User: What surface does this 82-residue minibinder cover on its target, a YbaK/aminoacyl-tRNA synthetase-associated domain-containing protein from the Patescibacteria group?

Target: MPIPKSLLSFLDKRKIKYETLKHRIVYTAYDKAATLGLKPQQVAKTIIVNLDKKDHVLGLIPANKNLDKKKLMALINKQRQKAKLPNHKKIDFADEKWMKKTLKGIKLGATPAFGILYKLPTFIDSALANQPKIIINAGDYQNSFKIAPSSLFKLDKNAIKGSFSQAKK

Starting binder: GMETAANVLRIGLLKSHNRDIAKHFLSSNPGDPAIFQRYKNNVLEILDDGKNLEPDEEEYEEAIEAVEKMDQEEFIELMRRV

Modelled complex:
């Protein structure tokens, strides 16, 4: 299955340096790391959350970490306070119906790191952002991009770097 | 328990958009020890994600403990239930 043309065009039009990687079907970022023979800290786990069943954001964390929802909420609310907006109180996974409507042409669970394409504020965990190169989803279960984290900030000037992951127990 | 693990995992797979994993496992030679371990690790990662995001963390912890202890036959049964 080819990478969606819209993803390739998005990157090419903006002159972003990237590699494409084709691999066996993977369902988790940790399995992707094992499949590619890479350290899990280089592989991104893409999480889309809803806030108070209203707003959505995209978060990127390394495959070897879990989301720290309190830290993510604090980062989100820091940005909201700067915009003089009320804090959000509840965070949950984005629901499937919303995902299917918003992410057309993208396999569920294979969301790329390009929140700006979907009008999603994007947060990138520091442990991932500090890697020289990272592996991100490319819209299906058999394709990935290898890209510098700096390219994500070039693609999305509003993307936020912060600490919102925690060690797996 | 099996029943608790199946109920929690079914919800976790739905919310994480990974509903195809069980069918893919069952069609991928589930008796192969490497396939078993790979998919077990995937399921544990999905449950860990759910635990960290859901308010009923305790049920996720119970499901994780149950899955960690499952042998190959028990894991095949779990995948059939979800």

Reply: Its second and third helices cover the target's R24–T28 loop, strand residues including K45 and F93, and nearby helices and loops. Every structure and effect on binding here is a model's prediction, with no assay behind it.

User: Taking that binder as the baseline, is there any binding benefit from H24M+L53W?

Reply: No predicted benefit, no harm. In helix 2, M24 keeps target Y27 but loses I25. In helix 3, W53 adds packing against target V49, L67 and I91. The substitutions may offset each other or both matter little, and neither is kept.

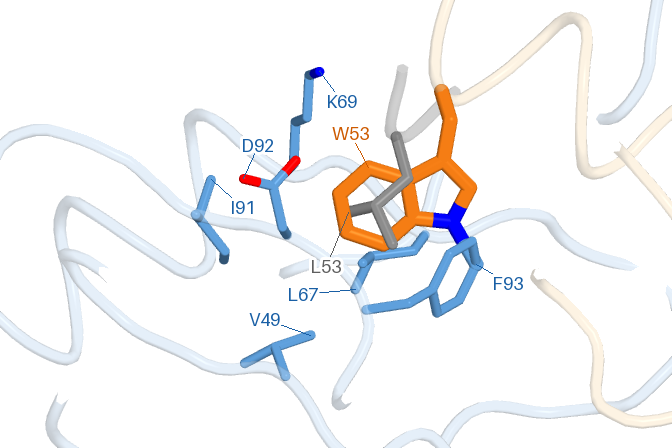
L53W is shown with target V49, L67, K69, I91, D92 and F93, the old side chain gray, the new one orange and target residues blue. The close-ups each come from a single predicted structure, whose polar contacts are dashed; the discussion ignores those that don't recur across predictions.

User: Does the L13Y variant still hold onto the target as well?

Reply: Yes, and it is predicted to hold far better. This loop leucine has no steady partner, whereas tyrosine rests against target F93, plausibly a favorable aromatic pairing. Binder K15 and S16 also gain hydrogen bonds to target E96, while K15 loses its salt bridge to target D92. L13Y joins the baseline.

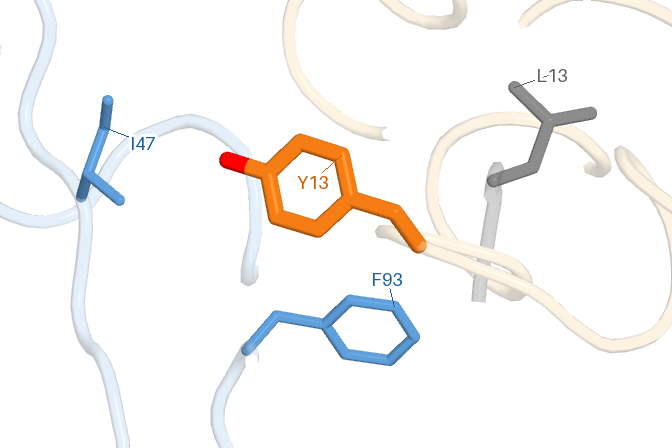
L13Y is shown with target I47 and F93, the old binder laid onto the new pose.

User: Should N42L bind worse than that baseline?

Reply: Yes, far worse in the prediction. Leucine adds contact with target Y27 but cannot make the hydrogen bond from this helix 3 asparagine to target T28. Extra packing apparently cannot replace that polar link, so asparagine stays.

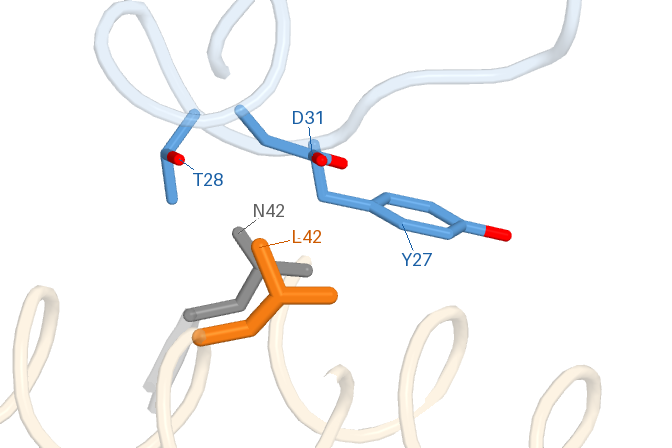
N42L is shown with target Y27, T28 and D31.

User: Any benefit from I21M+N52H?

Reply: Yes, a predicted benefit, and both carry forward. In helix 2, methionine lies against target Y27 just as isoleucine does. In helix 3, histidine keeps the contact with target N66 and adds a hydrogen bond to it. That bond may help, but neither substitution is assessed alone.

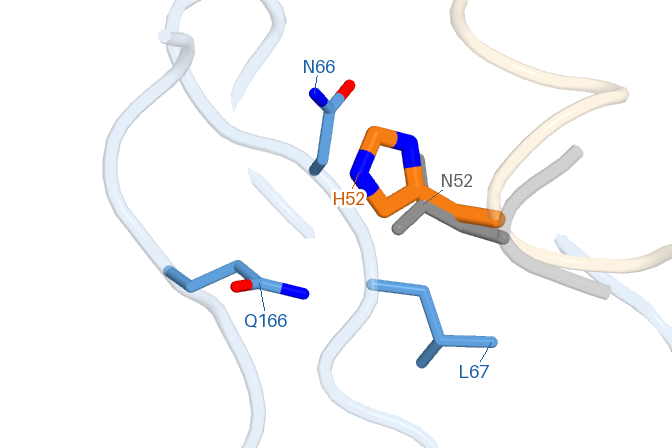
N52H is shown with target N66, L67 and Q166.

User: Does H17F hold on as well as the updated baseline?

Reply: Yes, just as well, as modelled. Phenylalanine gives up this helix 2 histidine's hydrogen bond to the target's Y27 backbone, keeps packing on Y27 and Y141, and reaches L108 and G109. The trade seems even, and histidine stays.

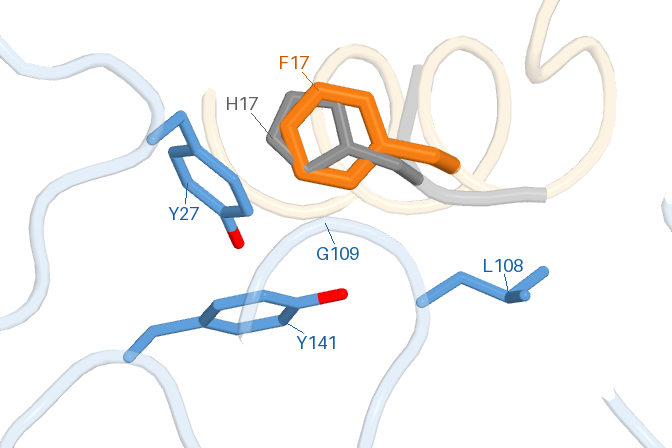
H17F is shown with target Y27, L108, G109 and Y141.

User: Should we expect weaker binding from S16D?

Reply: No, the expected binding is about the same. In helix 2, serine hydrogen-bonds to target E96 and K100. Aspartate forms a salt bridge with K100 but brings its negative charge near E96. Attraction and repulsion may cancel, and the baseline stands.

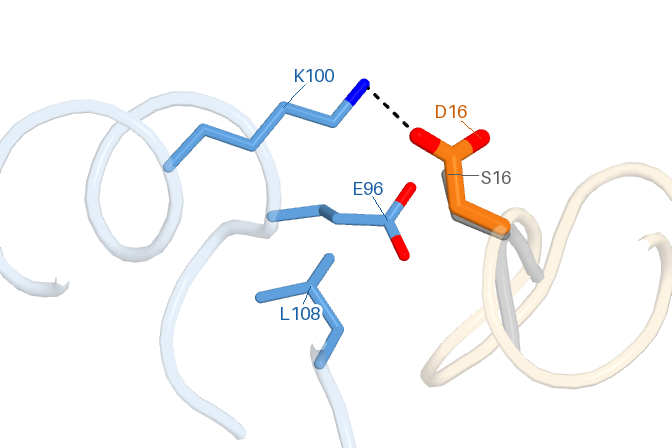
S16D is shown with target E96, K100 and L108.

User: Is anything gained with L14E+L53E?

Reply: Nothing. The pair is a large predicted liability. Binder L14, in a loop, loses its packing on target L108 and G109. Position 53 leaves target I47, L67 and F93 and only grazes K69, and the binder shifts. Charged side chains probably suit these nonpolar patches poorly, though the blame cannot be divided. Both leucines stay.

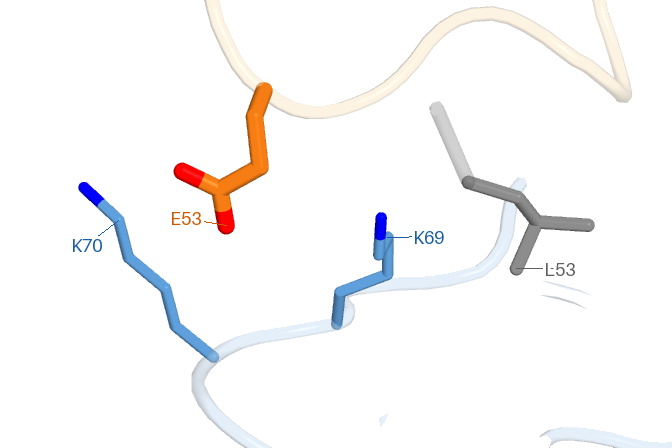
L53E is shown with target K69 and K70, the old binder laid onto the new pose.

User: Does E45M+D48T keep the same grip?

Reply: No, its computed grip is far weaker. Both helix 3 acids form salt bridges with target K168, which neutral replacements cannot do. M45 also loses target T28, and T48 merely brushes target N66, where aspartate makes a hydrogen bond. Lost charge pairing is a likely cause, and neither is kept.

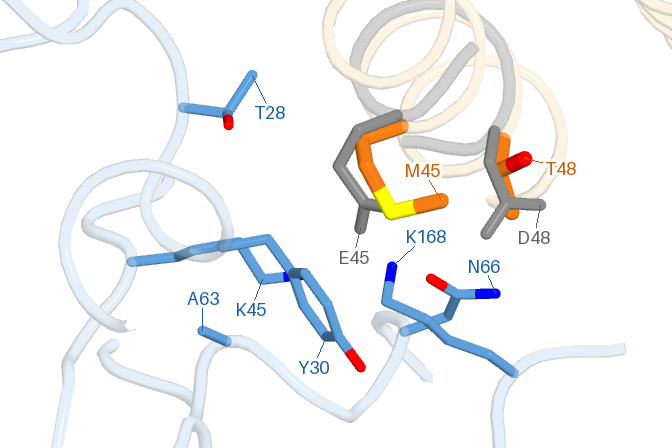
E45M+D48T is shown with target T28, Y30, K45, A63, N66 and K168.

User: Should D49P bind worse than the baseline?

Reply: Yes, it is predicted to bind far worse. Proline removes the salt bridge to target K45, and neighboring binder D48 loses its bridge to target K168. Lacking a backbone amide hydrogen, proline may also distort helix 3, so charge need not be the whole explanation. Aspartate stays.

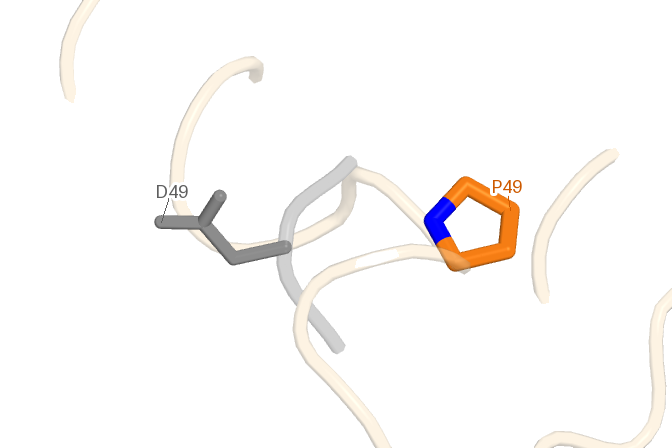
D49P is shown with the old binder laid onto the new pose and no target residue near enough to draw.

User: Any binding benefit from N42H?

Reply: None. It is a major predicted liability and is dropped. Histidine reaches target Y27 and hydrogen-bonds to D31, but loses the bond to T28. Binder E45 gains a bond to target T28 while losing its salt bridge to K168. Polarity alone seems insufficient here, and asparagine's size and geometry probably matter.

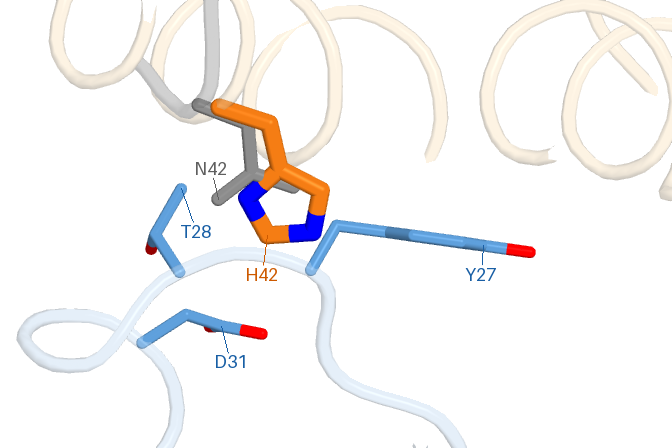
N42H is shown with target Y27, T28 and D31.

User: Does the E54S variant hold on as well as before?

Reply: Yes, and even better by prediction. This loop position exchanges packing on target F93 for a backbone hydrogen bond to K69, while binder P55 settles against target D92 and binder D49 against target K45. A small, neutral residue may let the loop sit more comfortably near the acidic D92. E54S enters the baseline.

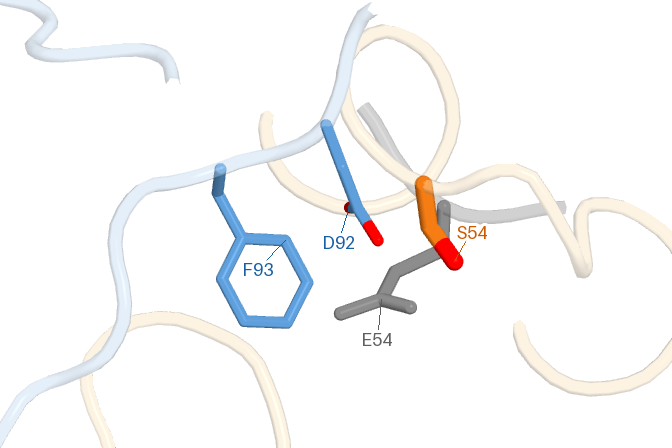
E54S is shown with target D92 and F93.

User: Would E57D bind worse than this baseline?

Reply: No, about the same in the model. This helix 4 glutamate only skims target K69, and the shorter aspartate has no lasting contact. Little seems to be at stake, and the baseline is unchanged.

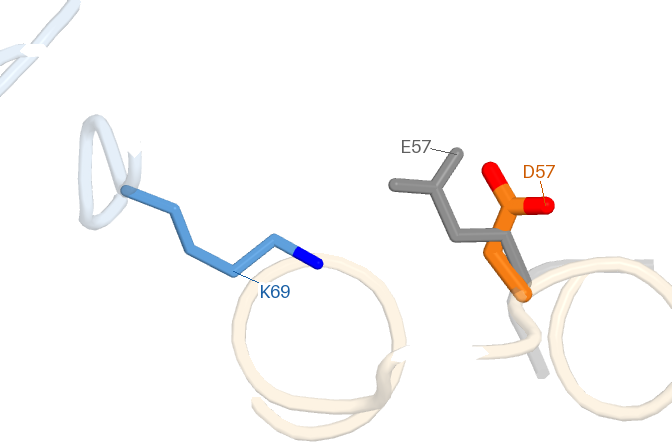
E57D is shown with target K69.

User: Does R38W+N42Y bring any benefit?

Reply: None. Predicted binding is far worse, so the pair is dropped. In helix 3, tryptophan still touches target R24 but forfeits arginine's salt bridge to D31 and hydrogen bond to the I25 backbone. Tyrosine bonds to target R24 and D31 instead of T28. The bulky rings probably disrupt a fitted polar network, though their separate costs are unknown.

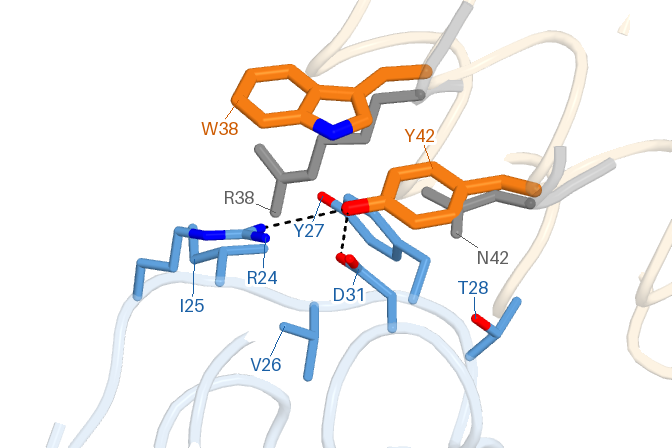
R38W+N42Y is shown with target R24, I25, V26, Y27, T28 and D31.

User: Does H24F still hold the target as well?

Reply: Yes, just as well, as computed. Either ring lies against target I25 and Y27, suggesting that histidine's polarity is dispensable. Binder D20 loses its salt bridge to target K107 and its packing on Y141 without evident net cost. The baseline keeps histidine.

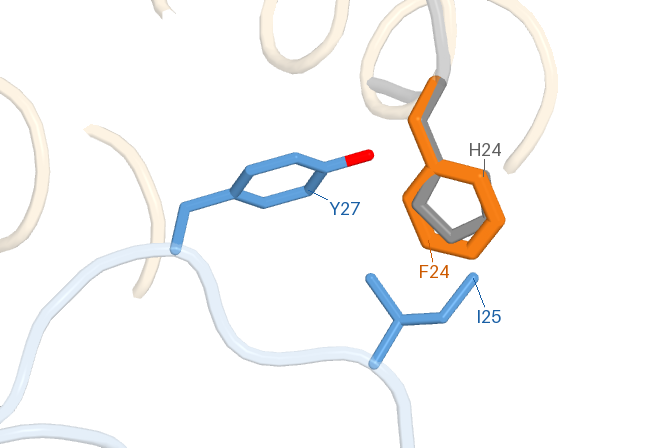
H24F is shown with target I25 and Y27.

User: Should N42L+D48G bind worse than the baseline?

Reply: Yes, it is expected to bind far worse and is not kept. Leucine again loses the hydrogen bond to target T28, while glycine loses the one to target N66 and may loosen helix 3. N42L alone is damaging on an earlier baseline, so glycine's share is unclear.

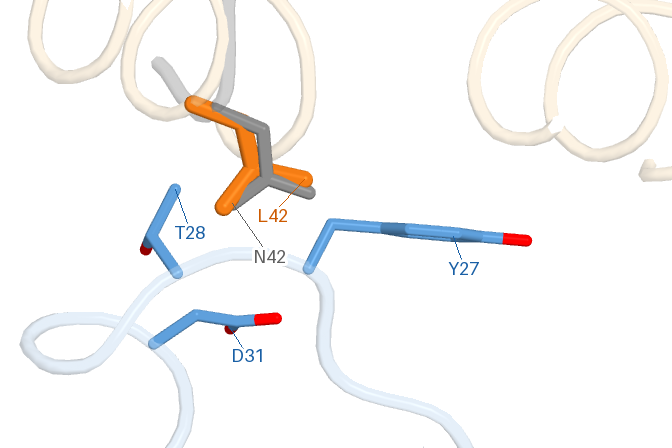
N42L is shown with target Y27, T28 and D31.

User: Which design comes out best, and what does this target want from a binder?

Reply: The best carries L13Y+I21M+N52H+E54S. It is predicted to bind far better than the start, with a confidently modelled interface.

Final binder: GMETAANVLRIGYLKSHNRDMAKHFLSSNPGDPAIFQRYKNNVLEILDDGKHLSPDEEEYEEAIEAVEKMDQEEFIELMRRV

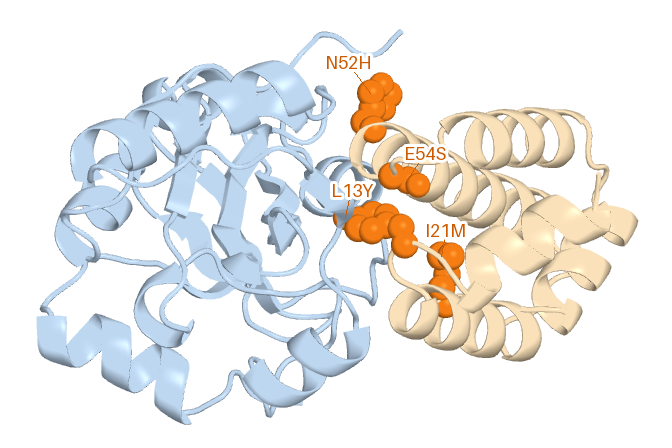
The final complex is shown with the target pale blue, the binder pale orange and side chains that differ from the start as orange spheres.

The predictions favor a closely matched polar face on binder helix 3. The clearest case is asparagine at 42, hydrogen-bonded to target T28. Around it, they favor arginine at 38 for target D31, and acids at 45, 48 and 49 near target K168, N66 and K45, although that evidence comes from paired substitutions or a proline.

They also favor tyrosine at binder position 13 against target F93, nonpolar side chains at 14 and 53, a small serine at 54, and methionine at 21 together with histidine at 52. Binder positions 16, 17, 24 and 57 tolerate the alternatives tried. The predictions argue against larger or nonpolar residues at 42, proline at 49, acids at both 14 and 53, and neutralizing 45 and 48 together.